The most distinctive feature of this site is a glutamate on a target helix with an arginine close by: an acid that invites a positive charge, and a base that repels one. Around the pair lie serines, two methionines and a broad nonpolar patch. The target is an HD domain-containing protein from Pseudomonadota, one of a family named for its conserved histidine and aspartate residues.

Target sequence: MSNLVVEAMIFAMQIHKDQKRKFTGNPYFNHLSEVAGIVGSVERKSDIVQAVAWLHDSIEDQGISPNEIETRFGKHVRIGVEALSDLETGTREKRKRLSRERLAKQPGWIQNIKVADIISNCSSVLMHDPSFATVYLAEKRLLLEVLTKASPELLSVAWLMVNANPFERSANVPANSTGSDLR

The binder is a 67-residue minibinder with three helices. Helices 1 and 3 face the target, along with the loop that follows helix 1.

Starting binder: MSEEDERRLQRLVVRALRGGRGDPEEVLRALRELAEMAREDDRVVKLVLPVFEMKLEQDYPEVFRRL

Folding the sequences together gives this model.
């Protein structure tokens, strides 16, 4: 593992140290590790892609400045992290629409990281909170439709997750489920 | 991938997803079947398998160690 990737991992561990995944309580680092592993399956030997995968929520969730990302990790890492950050304002519909428009313009290597992010989050929602899944899946389906430069193999996996049949639900569904870790 | 294989893959994915709600033995069983499918050199199955392996390892490490 290169010095760039190791430094990105260590920084991500530090800035997310108090952040937890919603349904399991596991460290948020586990989500970042999943994204890095998934995108690494199709973007072999790209240190920039790996570093961006580890850092992709640093601006959005922890308020790290784009300038600090560039100073620490270089211009290409900053470009990737910035492109993956949902900083739009307005109603949820507007923010998600603008996010899709931004991501549609990105090169395939950035889109691959976003598809990996969807795979990690979608599997978590479907495994742990199927009552929230309807809204989440509708939004991710719209997003997957515009990520046309991503790997066909990654897209196939993401579509498989999003199109998985709804679970036969048990009689009790938690009424207060939220998707706060699904950004 | 044949249409039959696609349906089998989708059923295994659904089983693994459902098992994450407190039935890690079902996740393990689905993983073993996915591993069998992956030996047929299908790239999509080979990408799906590690997604659920990572989930099982993170959420149920005792069950994962039995793989």
């Amino acid at each position: 593992m290169s010095n760039l990737v190791v430094e990105a991992m260590i920084f991500a561990m530090q800035i997310h140290k108090d952040q937890k995944r919603k349904f399991t309580g596991n460290p948020y680092f586990n989500h970042l590790s999943e994204v890095a592993g998934i995108v690494g399956s199709v973007e072999r030997k790209s240190d920039i892609v790996q570093a961006v995968a580890w850092l992709h929520d640093s601006i959005e969730d922890q308020g790290i400045s784009p300038n600090e990302i560039e100073t620490r990790f270089g211009k290409h890492v900053r470009i990737g992290v910035e492109a993956l950050s949902d900083l739009e304002t307005g109603t949820r519909e507007k923010r998600k629409r603008l996010s899709r428009e931004r991501l549609a313009k990105q090169p395939g290597w950035i889109q691959n990281i976003k598809v990996a992010d969807i795979i990690s989050n979608c599997s978590s929602v479907l495994m742990h909170d199927p009552s929230f899944a309807t809204v989440y899946l509708a939004e991710k389906r719209l997003l997957l439709e515009v990520l046309t430069k991503a790997s066909p193999e990654l897209l196939s996996v993401a579509w498989l997750m999003v199109n998985a049949n709804p679970f036969e639900r048990s009689a009790n569904v938690p009424a207060n489920s939220t998707g706060s870790d699904l950004r | 991938m044949s249409e039959e294989d696609e349906r089998r893959l989708q059923r295994l994915v659904v089983r693994a997803l459902r098992g994450g709600r407190g039935d890690p033995e079902e996740v393990l069983r689905a993983l073993r079947e996915l591993a069998e499918m992956a030996r047929e050199d299908d790239r999509v199955v080979k990408l799906v398998l590690p997604v659920f392996e990572m989930k099982l390892e993170q959420d149920y490490p005792e069950v994962f160690r039995r793989l």

Every structure and every outcome here was computed, not measured at the bench. Each variant was compared with the reference, the best design so far, and replaced it only if it came out ahead.

The first variant was K55L, on helix 3. The binder's K55 formed a salt bridge with target E34, hydrogen-bonded to S123 and to the backbone of S120, and packed against M127, all despite the like charge of target R21 nearby. K55L scored far below the reference. The model found no reliable placement for it, so there are no new contacts to read. Leucine can neither pair with E34 nor hydrogen-bond through its side chain, which probably explains the drop.

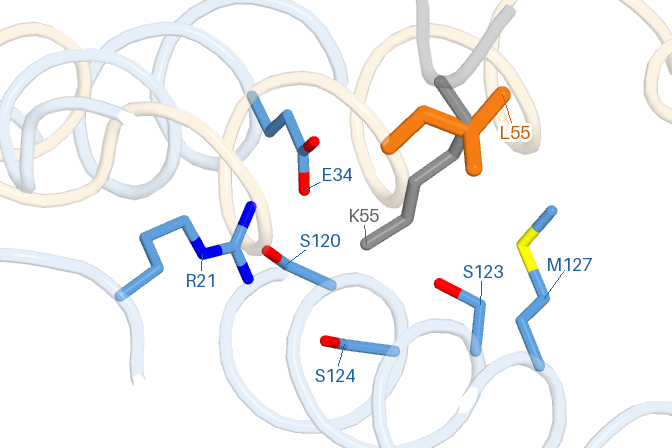
K55L laid onto the earlier design's pose, with the old side chain in gray, the new one in orange and target residues including R21, E34, S120 and S123 in blue. In every panel, a dashed line is a polar contact in that particular model; the text counts only contacts that most of the models share.

Next came R18Y, on helix 1, where binder R18 lay against target F167. The calculation put this variant level with the reference, which stayed in place. Y18 rested instead on L126, P130 and P166. An aromatic ring suits such nonpolar neighbors, so one set of contacts may simply have made up for the other.

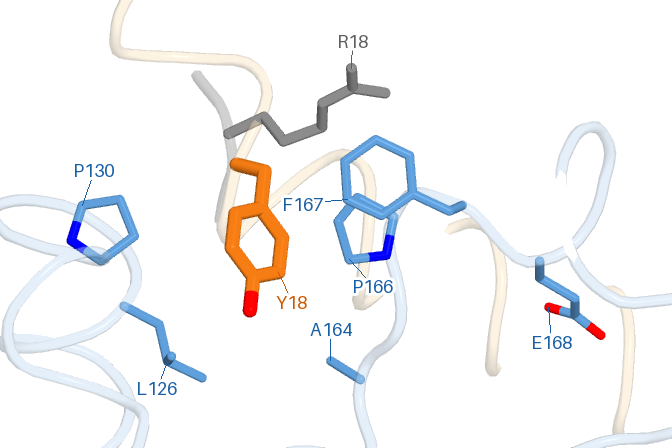
R18Y beside target residues L126, P130, P166 and F167.

L47M changed the middle of helix 3, where L47 packed against target E153 and V157. Its predicted affinity was lower than the reference's. Yet M47 kept both contacts and added L154, while V14 gained P166 and V51 gained M161. The contacts don't explain the loss.

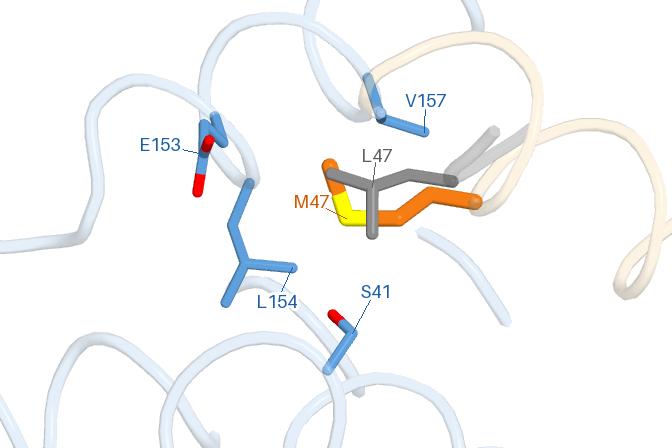
L47M beside target residues S41, E153, L154 and V157.

G20K fell at the end of helix 1, where G20 came only lightly near target M127 and H128. The substitution was strongly disfavored by the calculation, even though K20 packed against M127. A long, charged side chain may be a poor match for a nonpolar methionine.

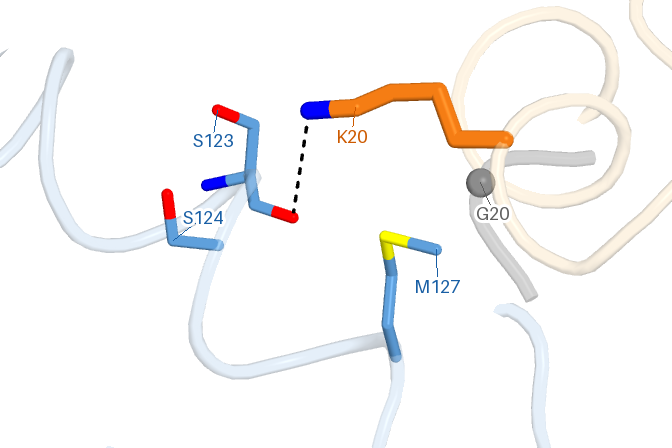
G20K beside target residues S123, S124 and M127.

D59L sat near the end of helix 3, where D59 hydrogen-bonded to target N26. The variant came out far behind in the prediction, without a dependable pose. Leucine's side chain cannot hydrogen-bond, so losing the link to N26 is a likely cause.

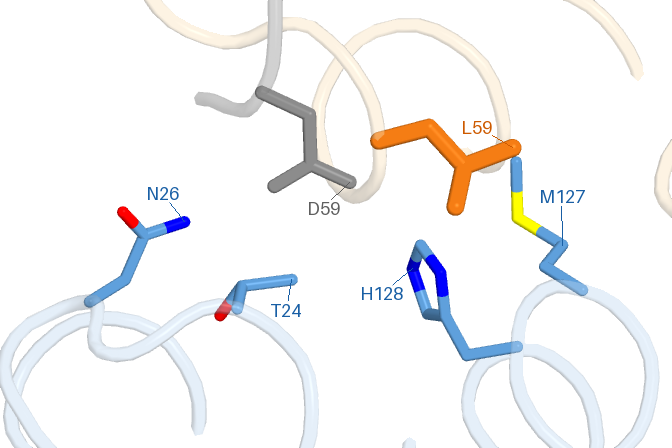
D59L laid onto the earlier design's pose, near target residues T24, N26, M127 and H128.

Another variant paired R21G with D59L. Binder R21, in the loop after helix 1, packed on target M127 and P130 and shared a backbone-to-backbone hydrogen bond with M127; D59 held N26 as before. The pair scored far below the reference, again with no trustworthy placement. D59L had already failed alone, so this result says little about glycine at position 21.

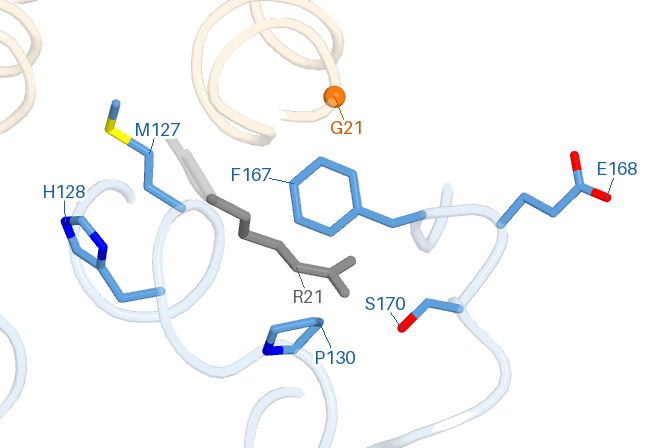
The binder's R21G laid onto the earlier design's pose, near target residues M127, H128, P130 and F167.

R18S and V44F were then made together. R18 touched target F167, and V44, on helix 3, packed against S156. Predicted affinity was much lower, and neither new residue could be placed with confidence. R18Y had been tolerated, but that clears neither serine nor phenylalanine, and the pair cannot be untangled.

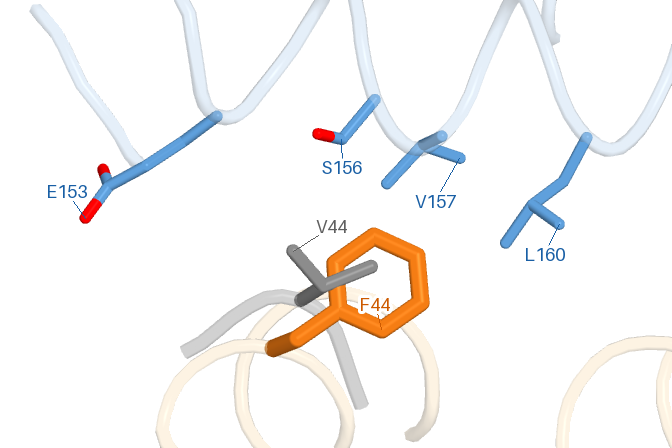
V44F beside target residues E153, S156, V157 and L160.

R21V tested the loop position by itself, replacing the arginine that lay along target M127 and P130. The calculation disfavored it heavily, and no clear pose emerged. Valine is shorter and uncharged, and probably cannot cover the same surface.

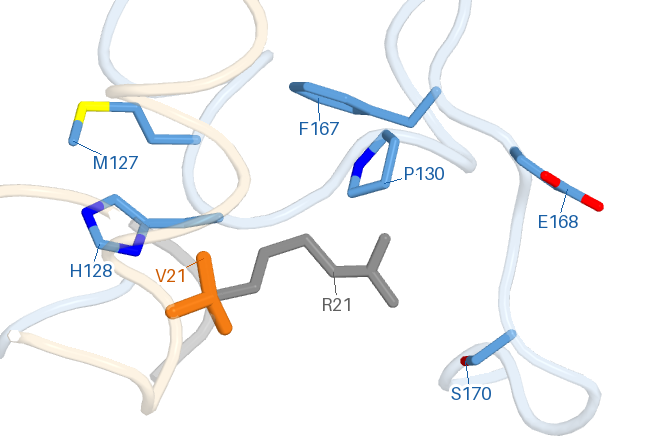
The binder's R21V laid onto the earlier design's pose, near target residues M127, H128, P130 and F167.

R21F and K55V came as a pair, altering that same loop contact along with the lysine that bridged to target E34. This variant also came out far behind, with its binding pose unresolved. Valine, like leucine, cannot replace lysine's charge, but the share owed to phenylalanine at position 21 remains unknown.

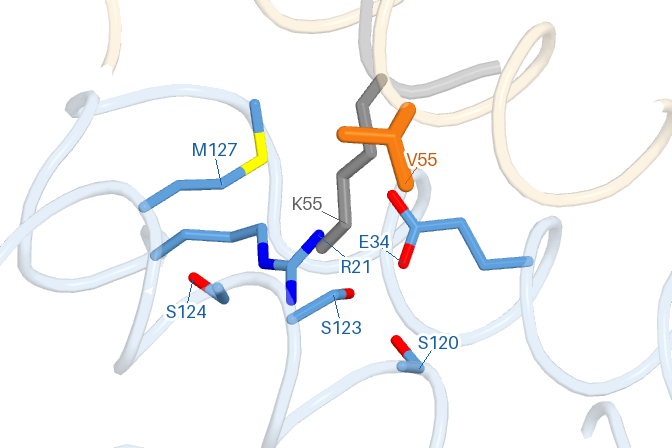
K55V laid onto the earlier design's pose, near target residues R21, E34, S120 and S123.

Q58R was on helix 3, where Q58 packed against target N30. It scored far below the reference, and the model offered no firm placement. One plausible reason is charge: arginine adds a positive group to a corner that already holds target R21 and the binder's own K55.

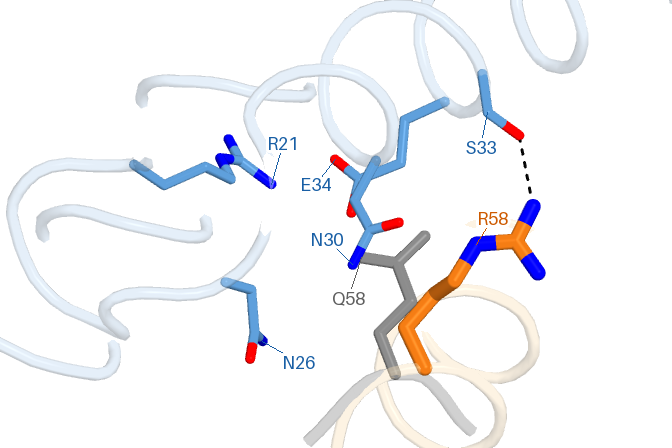
Q58R beside target residues R21, N26, N30 and E34.

F52H replaced a helix 3 phenylalanine that packed against target M127 and M161. Predicted affinity fell by a wide margin, and no credible pose was found. Histidine keeps an aromatic ring but is smaller and more polar, probably a weaker partner for two methionines.

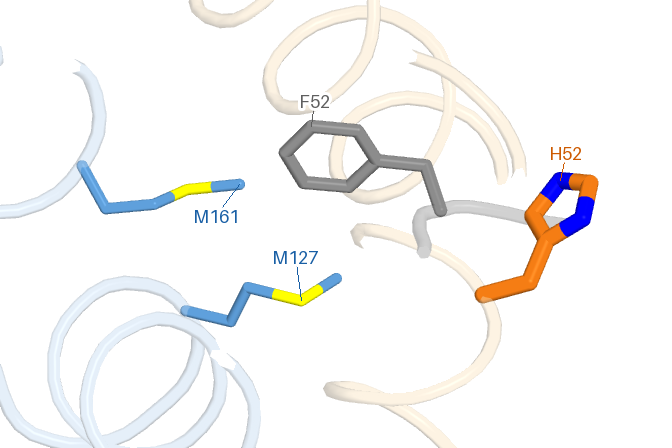
F52H laid onto the earlier design's pose, near target residues M127 and M161.

V13A and V44A trimmed two valines at once. V13, on helix 1, was only in light contact with target L160 and M161, while V44 packed against S156. The double variant was strongly disfavored by the calculation and gave no settled interface. Both changes remove nonpolar bulk, which may have hurt, but the result doesn't say which mattered more.

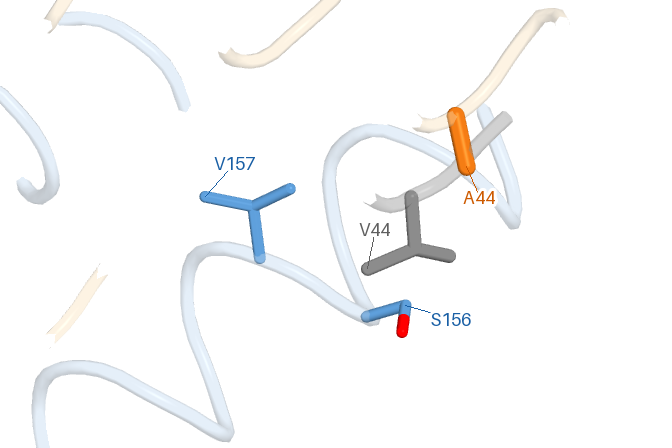
V44A beside target residues S156 and V157.

L31V was on helix 2, where L31 had no steady contact with the target. It came out ahead in the prediction and became the new reference. V31 made no steady target contact either, so the interface offers no explanation for the gain.

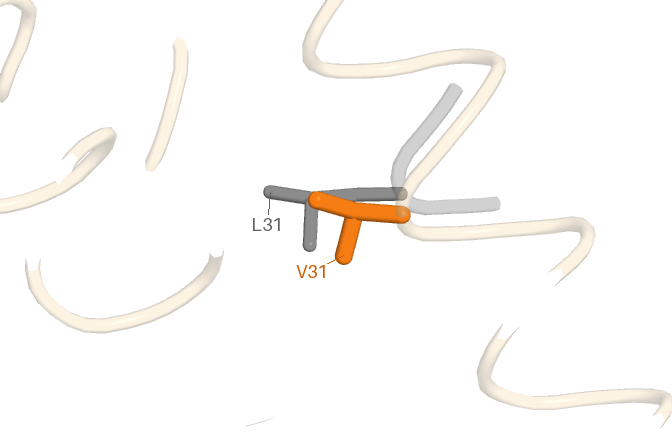
L31V on helix 2, with no target residue close enough to be drawn.

Q58H returned to position 58. In the V31 reference, Q58 packed against target N30 and E34 and hydrogen-bonded to E34. The variant scored above the reference and took its place. H58 kept all of those contacts, and its backbone gained a hydrogen bond to N26, while Q10 lost its packing on L160. Histidine is polar but usually uncharged near neutral pH, which may suit this corner better than arginine's full charge.

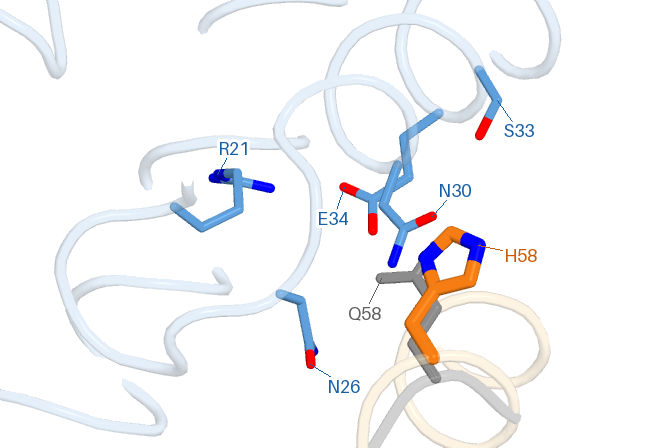
Q58H beside target residues R21, N26, N30 and E34.

R43K and L47I were made together on helix 3. R43 packed on target E153 and formed a salt bridge with it; L47 packed on V42, E153 and V157. Predicted affinity was higher, and both substitutions were carried forward. K43 still packed on E153, though without the salt bridge, and I47 touched E153, L154 and V157. M54 lost its contact with I38. Isoleucine's nonpolar side chain suits L154 and V157, but the gain belongs to the pair.

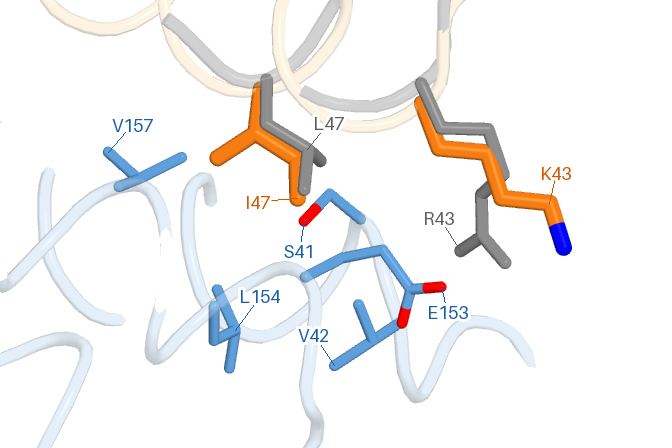
R43K and L47I beside target residues V42, E153, L154 and V157.

Q10R was on helix 1, where Q10 now made only slight contact with target L160. The prediction showed no real difference, so the reference held. R10 packed more firmly on L160, but V14 lost its contact with A164; the two changes may have offset each other.

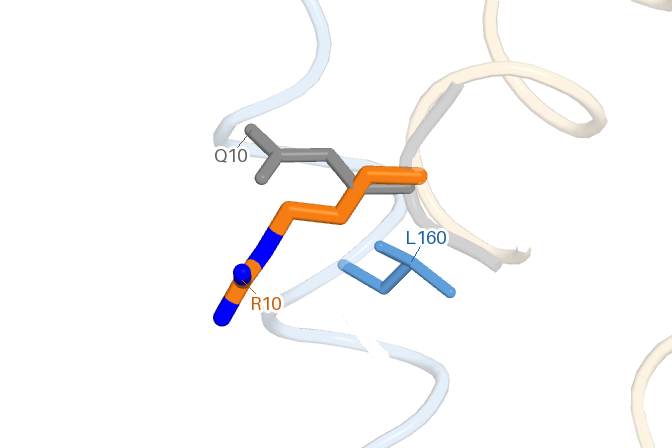
Q10R beside target residue L160.

K43R put arginine back at position 43, this time with I47 in place. K43 had been packing on target E153. The variant was disfavored by the calculation. R43 turned to S156 and V157, hydrogen-bonding to S156, while K46 formed a salt bridge with E153 and V44 lost its packing on S156. The arginine may have displaced the valine from S156, a trade that new polar contacts did not repay.

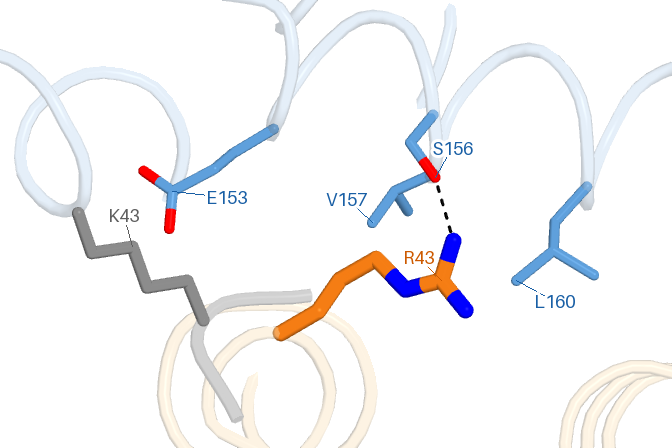
K43R beside target residues E153, S156, V157 and L160.

Q10R and D59L were then combined. Q10 lightly touched target L160, and D59 hydrogen-bonded to both N26 and H128. The pair came out far behind, with no pose to rely on. Q10R had made little difference alone and D59L had failed alone in the starting design, so the lost aspartate is the likelier cause.

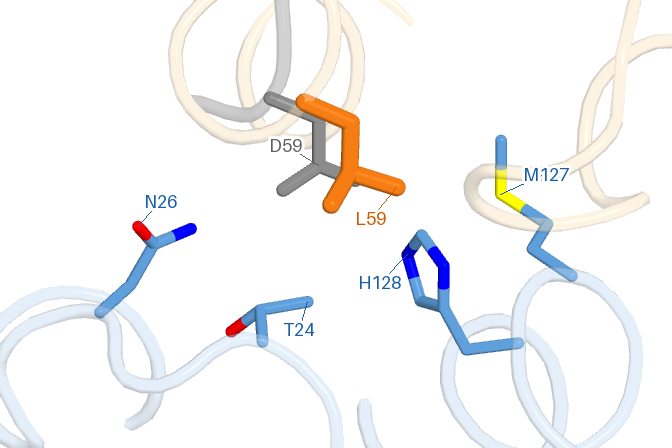
D59L laid onto the earlier design's pose, near target residues T24, N26, M127 and H128.

The best design overall was therefore the one carrying L31V, Q58H, R43K and L47I. Its predicted affinity was far higher than the starting binder's, and the model placed its interface with confidence.

Final binder: MSEEDERRLQRLVVRALRGGRGDPEEVLRAVRELAEMAREDDKVVKIVLPVFEMKLEHDYPEVFRRL

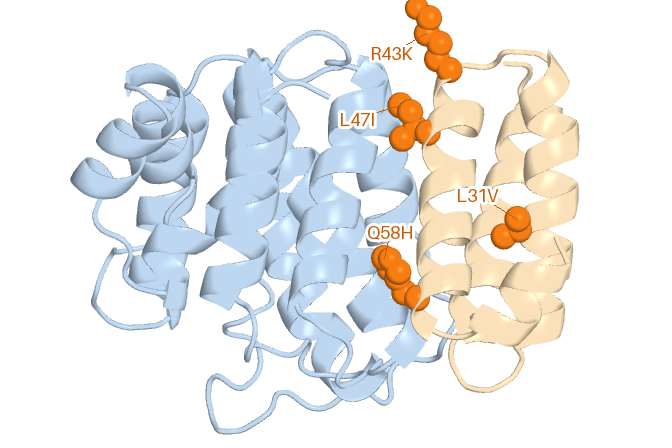
The whole final complex, with the target in pale blue, the binder in pale orange and the side chains that differ from the start shown as orange spheres.

What does this target want from a binder? Above all, the predictions favor a lysine at position 55, where it can pair with target E34 and hydrogen-bond to S120 and S123; leucine failed there alone, and valine failed alongside another change. They also favor a hydrogen-bonding acid at 59, facing N26 and H128, and a neutral polar residue at 58, with histidine ahead of glutamine and arginine poor.

Between those polar contacts, helix 3 needs nonpolar side chains. Phenylalanine at 52 was much preferred to histidine beside the methionines. At 47, methionine trailed leucine, while isoleucine did well together with lysine at 43. With that isoleucine present, lysine at 43 beat arginine. Valine at 44 looks worth keeping, though both replacements were tested only in pairs.

In the loop, keep the binder's arginine at 21: valine failed alone, while glycine and phenylalanine were never isolated. Next to it, avoid a lysine in place of glycine 20. Positions 10 and 18 look more forgiving, since Q10R and R18Y changed little. Finally, L31V is a reminder that a residue without steady target contact can still shift a prediction, for reasons the contacts don't reveal.